Engineer: The target is [ribosomal protein bS18]-alanine N-acetyltransferase, with this sequence: MLQIAPLDWQPEIVVVEQQAHALAWSERLLQSCFGSGYKNWGAWVDQHLAAFLIVQEVLDEWTVMNIATAVRFQRQGVATQLIQHLQKQASQQQAIIWLEVRASNEAAIQLYLKCGFVERGKRARYYRNADDTREDAIVMSWQA

The starting minibinder is: MFEEIKEVWKDNILVRIFKSDDPDDDRVAVIIHDPRPYDAEVDEDGVTVTDREGEELFYVPFRN

The two are predicted to dock like this:
């Protein structure tokens, strides 16, 4: 049974981050996003942290800074449910959700489109790759 | 209501600065666009952008 709730700092966040991202954030960077100005959510399956979402709030703009799903829970709709939960929260507060996604990440782009996000543009050379090359971001937004 | 008063690109980081349109409200809001999170420290003349894993990176003045 999947449970979604506000996420407080816990060490399992580092494990999920490292499973989800080739260029994982450090523990220090992850911890720095737990405090004022952030709205963070977790998804749990039977007491296991399956995924998390880190969102920075400035004015009415909510920016998805990081979303990560543990390997054993990937491709099971967990990320979609986290995003839909965020959309419900943003609707209640009349916020606009912004995100960036690697231009090559077709699966994530299709997920966001299916959730009702709209492509707004590109940011050239926004993401670093492990080999020091860069990749464009697709900028997307959603508003109720 | 806040209006965007400045938008600056520095080292592939986009900084957007907002001020209230109310002349009696001196609050400043800052949005920094980068895959990594940063800190913004506001003073009367501008914004200091700080790397959360390092040192202060650069300064964005409100006026050129």
């Amino acid at each position: 049974m999947l449970q979604i709730a506000p996420l407080d700092w816990q060490p399992e966040i580092v494990v999920v981050e490292q499973q989800a991202h080739a260029l994982a954030w450090s523990e220090r960077l992850l911890q720095s996003c737990f405090g004022s100005g952030y709205k963070n959510w977790g998804a749990w399956v039977d007491q296991h942290l399956a995924a998390f979402l880190i969102v920075q709030e400035v004015l009415d703009e909510w920016t998805v800074m990081n979303i990560a799903t543990a390997v054993r829970f990937q491709r099971q709709g967990v990320a979609t449910q986290l995003i839909q939960h965020l959309q419900k929260q943003a609707s209640q507060q009349q916020a606009i959700i912004w995100l960036e996604v690697r231009a090559s990440n077709e699966a994530a782009i299709q997920l966001y489109l299916k959730c009702g996000f709209v492509e707004r543009g590109k940011r050239a050379r926004y993401y670093r790759n492990a080999d020091d090359t860069r990749e464009d971001a697709i900028v997307m937004s959603w508003q109720a | 209501m806040f209006e965007e008063i400045k938008e600056v690109w520095k080292d592939n980081i986009l900084v957007r600065i907002f001020k209230s349109d109310d002349p009696d409200d001196d609050r400043v809001a800052v949005i920094i666009h980068d895959p990594r999170p940063y800190d913004a420290e506001v003073d009367e003349d501008g914004v200091t952008v700080t790397d959360r894993e390092g040192e202060e990176l650069f300064y964005v003045p409100f006026r050129n």

Analyst: All structures and binding outcomes here come from computational prediction, and none is an experimental measurement.

Engineer: What happens with D34V and P37L, both in one binder loop?

Analyst: The variant is predicted to bind far more weakly than the starting design. Originally, binder Asp34 makes a backbone hydrogen bond to target Tyr126, and Pro37 nestles among the target's Trp25, Leu29, Cys33 and Met65. The variant has no reliable placement. Losing proline's rigid ring or adding a branched valine may distort the loop.

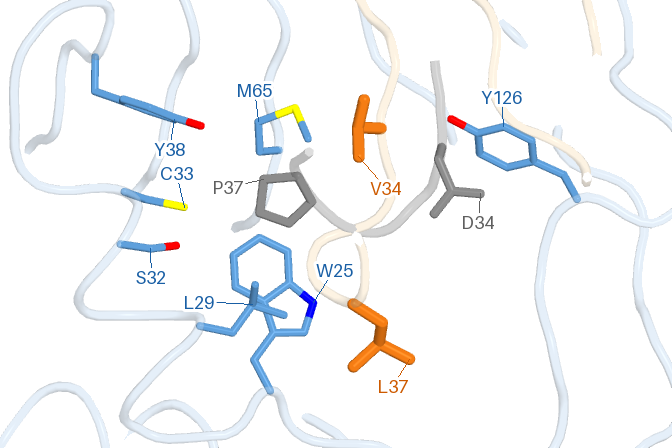
P37L and D34V are overlaid on the earlier pose near target Trp25, Leu29, Met65 and Tyr126, with old side chains gray, new ones orange and target residues blue. Throughout, dashed lines are the polar contacts of just the one model drawn; some don't hold up in repeat predictions, and the text doesn't count them.

Engineer: And D34N with P35R in that loop?

Analyst: That is computed to be strongly unfavorable, and the docking becomes uncertain. Binder Pro35 normally rests against target Tyr126 and Tyr127. A long, charged arginine may fit those rings poorly, though the milder-looking change at 34 could contribute.

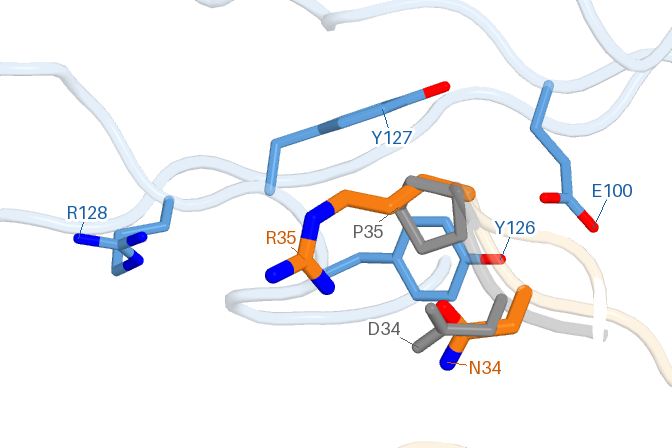
P35R and D34N are shown with target Glu100, Tyr126, Tyr127 and Arg128.

Engineer: What about F2Y in the first strand and E53S in a loop?

Analyst: They are predicted to impair binding severely. In the starting design, binder Phe2 contacts target Leu59, while Glu53 hydrogen-bonds to target Ser26 and leans on Leu29. Tyrosine adds a polar hydroxyl and serine shortens the reach, but without a trustworthy pose the cause stays open.

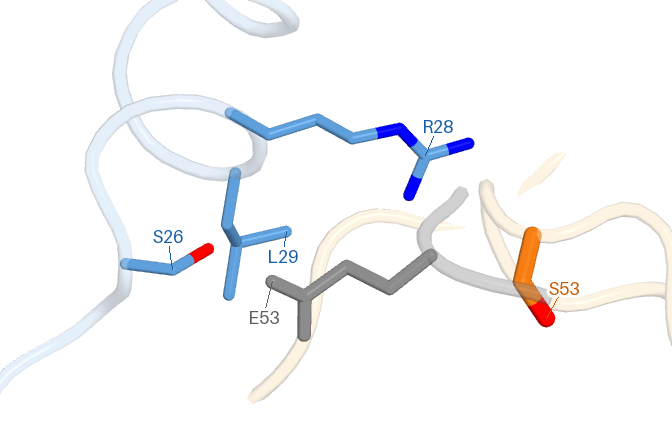
E53S is shown with target Ser26, Arg28 and Leu29.

Engineer: How does I31S, in the third strand, fare with P35I?

Analyst: It comes out far behind in the prediction, with no dependable binding arrangement. Binder Ile31 ordinarily lies against target Val58 and Glu61, and a small, polar serine probably cannot cover that surface. Isoleucine at 35 also puts a branched side chain where proline meets the target tyrosines.

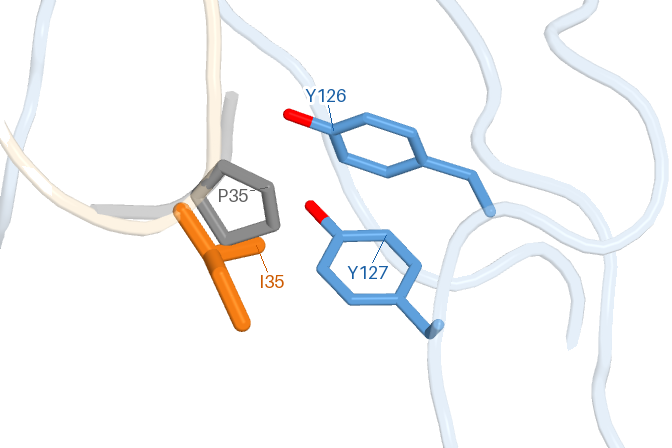
P35I is shown with target Tyr126 and Tyr127.

Engineer: Suppose the second strand takes L14F and R16E.

Analyst: Predicted binding is much weaker, and the binder's position is unresolved. Its Leu14 only grazes target Arg123, but its Arg16 forms a salt bridge with target Glu61. Reversing that charge would turn attraction into repulsion, a plausible cause, although the phenylalanine is not tested alone.

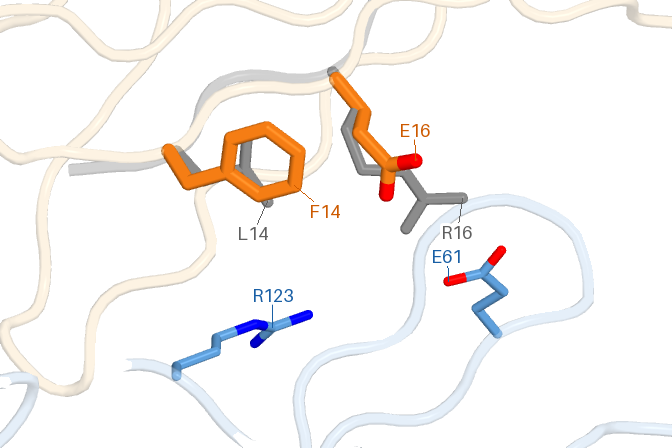
L14F and R16E are overlaid on the earlier pose beside target Glu61 and Arg123.

Engineer: What do F2W and D34Y do?

Analyst: They are computed to be unfavorable. Binder Trp2 keeps the contact with target Leu59, and Tyr34 keeps the backbone bond to target Tyr126. Elsewhere, binder His33 stops resting on target Arg123, meets Trp98 and hydrogen-bonds to Glu100. The binder's Tyr38 gains a hydrogen bond to target Gln56, while its Pro37 loses target Met65. The bulkier rings may shift the fit, but these mixed changes give no clear explanation.

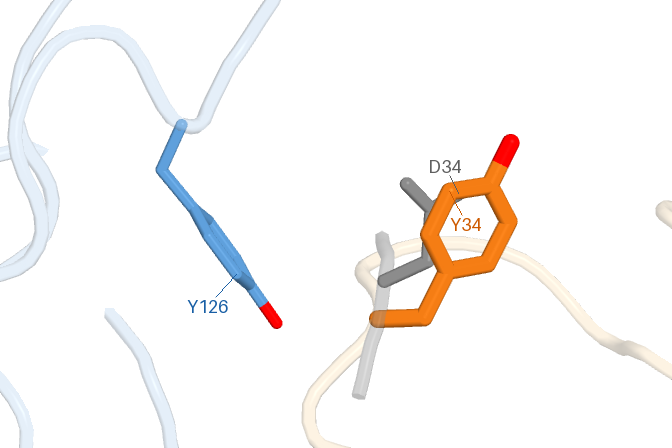
D34Y is shown with target Tyr126.

Engineer: And lysines at two loop positions, R36K and E53K?

Analyst: This variant falls far behind in the prediction and cannot be placed with confidence. Binder Arg36 and Glu53 both start out touching target Leu29. Lysine preserves the charge at 36 but reverses it at 53, so altered electrostatics is one possible reason.

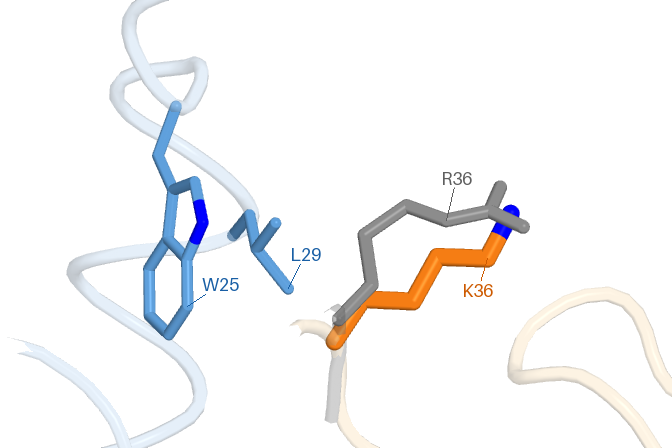
R36K is shown with target Trp25 and Leu29.

Engineer: How about N12Q, in a loop, together with R16L?

Analyst: The pair is predicted to impair binding greatly, leaving the pose uncertain. Binder Asn12 has only a glancing contact with target Arg134. Leucine at 16 cannot form the salt bridge to target Glu61, which again suggests that the arginine matters.

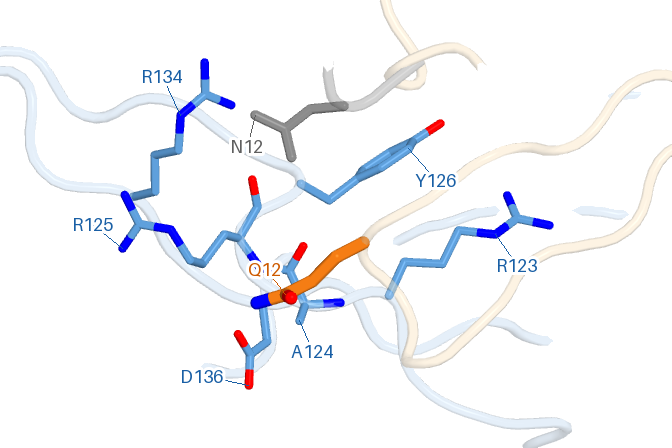
N12Q and its target neighbors Arg123, Tyr126 and Arg134 are shown with the variant overlaid on the earlier pose.

Engineer: What comes of the loop substitutions A29P and D34G?

Analyst: The variant is predicted to bind more tightly and becomes the current lead. Binder Pro29 contacts target Leu59 as alanine does, and Gly34 retains the backbone bond to target Tyr126, which needs no side chain. Binder Asn12 now also lies against that tyrosine. Binder Glu53 lets go of target Ser26 and Leu29, so those contacts look dispensable here. Proline may stiffen one loop while glycine eases the other, but their contributions cannot be separated.

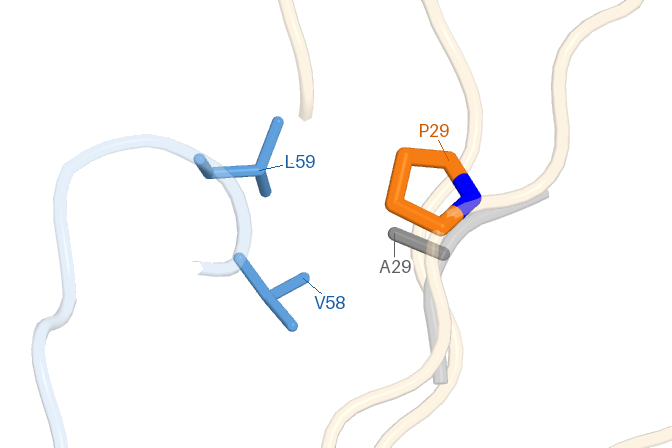
A29P is shown with target Val58 and Leu59.

Engineer: Building on that, what about the strand substitutions W9Y and H33Y?

Analyst: They come out far behind the current lead in the prediction. Binder Trp9 and His33 both lie against target Arg123 in the lead. The smaller Tyr9 merely brushes Arg123 and Tyr126, while Tyr33 instead contacts target Thr63 and Trp98 and hydrogen-bonds to Glu61. The new contacts may not repay the lost cover over Arg123.

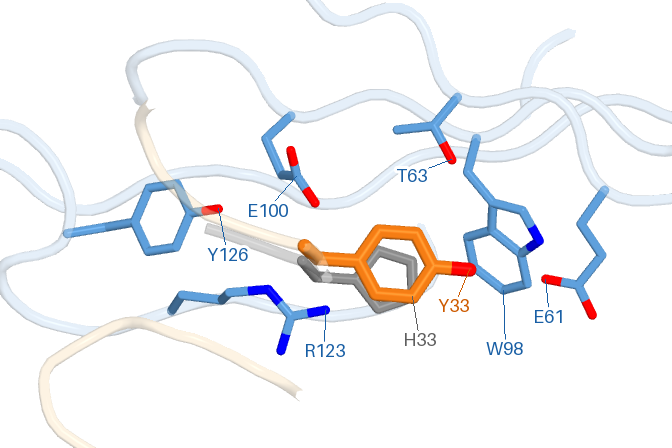
H33Y is shown with target Glu61, Thr63, Trp98 and Arg123.

Engineer: And P29Y with R52P, both in loops?

Analyst: That combination is computed to be unfavorable. Binder Tyr29 reaches target Val58 as well as Leu59. However, binder Arg52 hydrogen-bonds to target Tyr38 and to Ser32, including its backbone, whereas proline keeps only the contact with target Leu29. Binder Pro37 also loses target Met65. The missing hydrogen bonds are a likely cost.

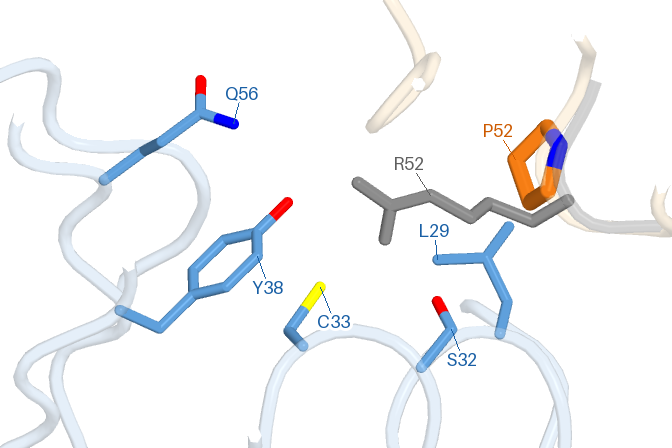
R52P is shown with target Leu29, Ser32 and Tyr38.

Engineer: What is the effect of H33R and P35A?

Analyst: They are predicted to improve binding, and this variant becomes the current lead. Where histidine touches target Arg123, binder Arg33 extends along target Thr63 and Trp98 to form a salt bridge with Glu100. Pro35 contacts only target Tyr126 in the previous lead, while Ala35 meets both Tyr126 and Tyr127 and adds a backbone hydrogen bond to Tyr126. Binder Asn12 also gains a hydrogen bond to the backbone of target Ala124. Both the charge pairing and the closer loop fit could help.

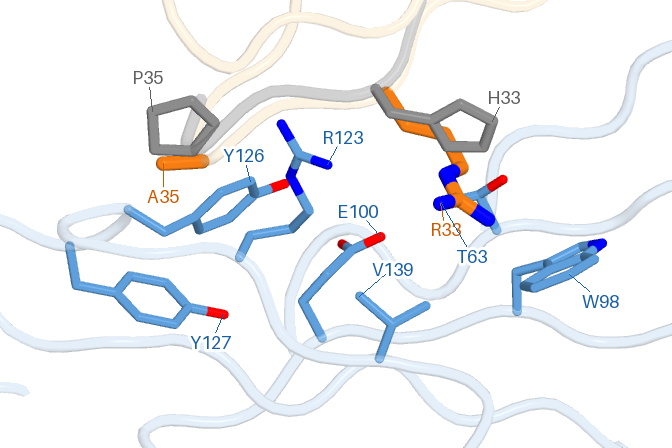
H33R and P35A are shown with target Thr63, Trp98, Glu100, Tyr126 and Tyr127.

Engineer: From there, how do F18Y, in the second strand, and A35K fare?

Analyst: The variant is predicted to bind far more weakly. Binder Tyr18 keeps phenylalanine's contact with target Leu59 and adds a hydrogen bond to Glu61. Lys35 still touches and bonds to target Tyr126 but loses Tyr127. The binder's Arg33 loses its bridge to target Glu100, and its Asn12 loses the bond to target Ala124. The long, positive lysine may unsettle this region.

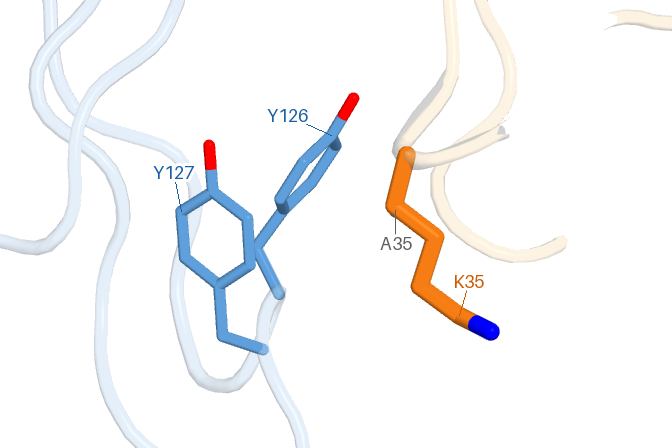
A35K is shown with target Tyr126 and Tyr127.

Engineer: What about P29M and A35Y?

Analyst: They are computed to be very unfavorable. Binder Met29 adds target Val58 to the Leu59 contact, and Tyr35 keeps alanine's contacts. Binder Arg33 trades packing for a hydrogen bond at target Thr63, and Arg36 meets target Leu29, but Asn12 loses its bond to target Ala124. These contacts do little to explain so large a drop.

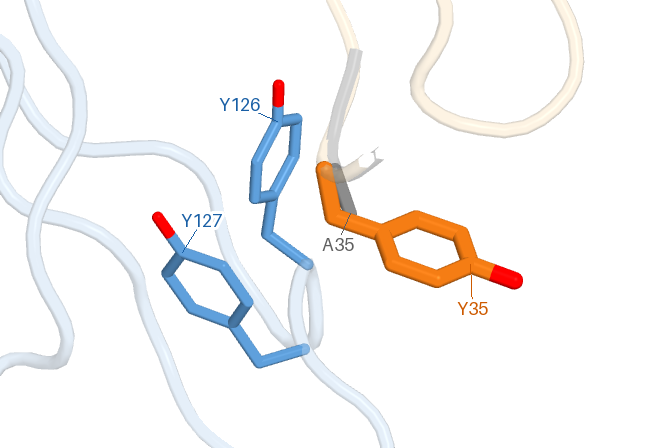
A35Y is shown with target Tyr126 and Tyr127.

Engineer: And F18V with P29E?

Analyst: The prediction puts it far behind, without a credible docking position. The lead's Phe18 and Pro29 both touch target Leu59. Shrinking one and charging the other probably leaves a poor partner for that hydrophobic side chain.

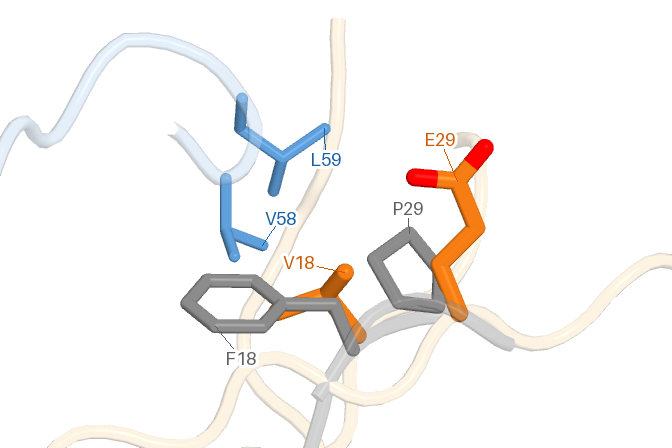
P29E and F18V are overlaid on the earlier pose beside target Val58 and Leu59.

Engineer: What happens with R16V and R33K?

Analyst: Binding is predicted to be much weaker, with no settled pose. The lead's Arg16 and Arg33 pair with target Glu61 and Glu100, respectively. Valine cannot make a salt bridge, and lysine lacks arginine's broad, flat tip. Since every variant replacing Arg16 fares badly, the lysine may not be responsible.

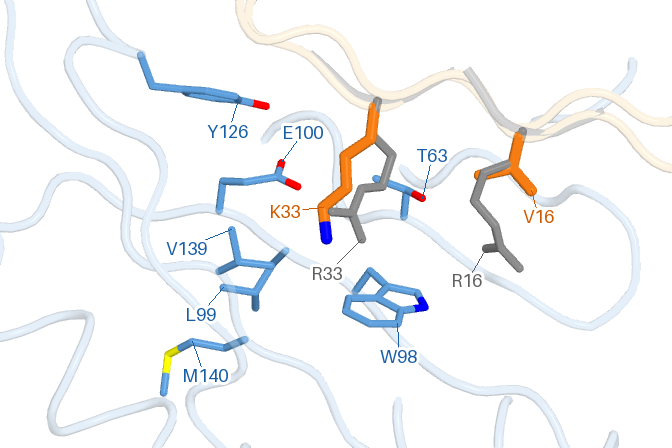
R33K and R16V are overlaid on the earlier pose, with target Thr63, Trp98 and Glu100 drawn.

Engineer: How does F18Y do alongside A35D?

Analyst: It is predicted to impair binding relative to the current lead. Binder Tyr18 again contacts target Leu59 and hydrogen-bonds to Glu61. Asp35 loses the backbone bond and only skims target Trp25, Tyr126 and Tyr127, while binder Asn12 loses its bond to target Ala124. The drop is smaller than for F18Y with A35K, so aspartate seems better tolerated than lysine. The effect of F18Y alone remains unknown.

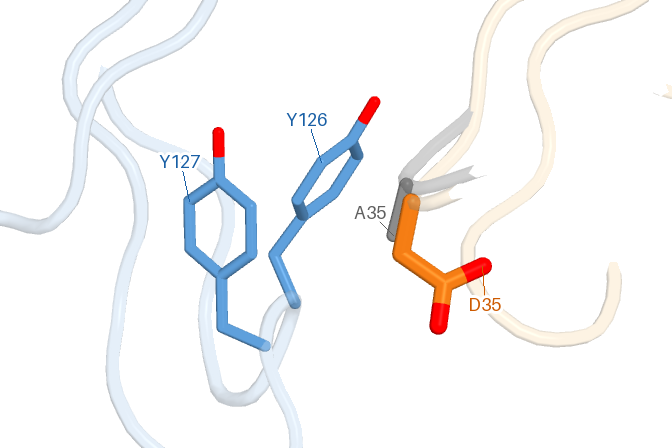
A35D is shown with target Tyr126 and Tyr127.

Engineer: Which design is best overall?

Analyst: The one carrying A29P, H33R, D34G and P35A comes out ahead of the start in the prediction, with a confidently modelled interface. Its sequence is: MFEEIKEVWKDNILVRIFKSDDPDDDRVPVIIRGARPYDAEVDEDGVTVTDREGEELFYVPFRN

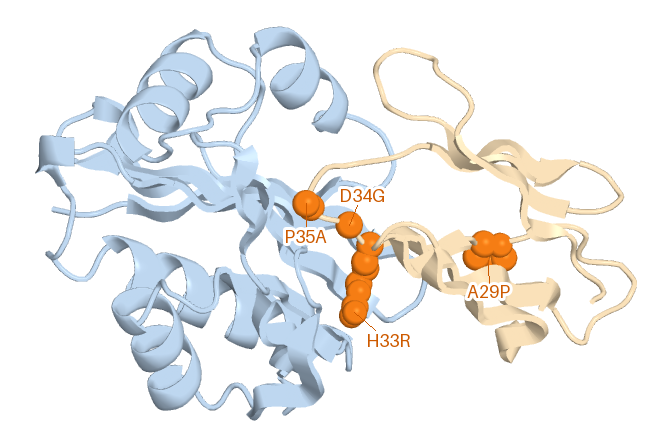
The final complex shows the target in pale blue and the binder in pale orange, with side chains that differ from the start as orange spheres.

Engineer: What does this target want from a binder?

Analyst: Substitutions come in pairs, so single-position advice is inference. The predictions favor arginines at binder positions 16 and 33, facing target Glu61 and Glu100, and another at 52 to hydrogen-bond with target Ser32 and Tyr38. They favor nonpolar cover for target Val58 and Leu59 from binder Phe2, Phe18, Pro29 and Ile31, with Trp9 against target Arg123.

In the loop that meets target Tyr126 and Tyr127, they favor small residues, Gly34 and Ala35, that hydrogen-bond through the backbone. Nearby, binder Asn12 bonds to the backbone of target Ala124 and Arg125, and Pro37 fits among target Trp25, Leu29, Cys33 and Met65.

The predictions argue against removing the positive charge at binder position 16, putting bulky or charged residues at 35, or stripping nonpolar cover from the target's Val58 and Leu59. An extra contact alone is no sign of tighter predicted binding.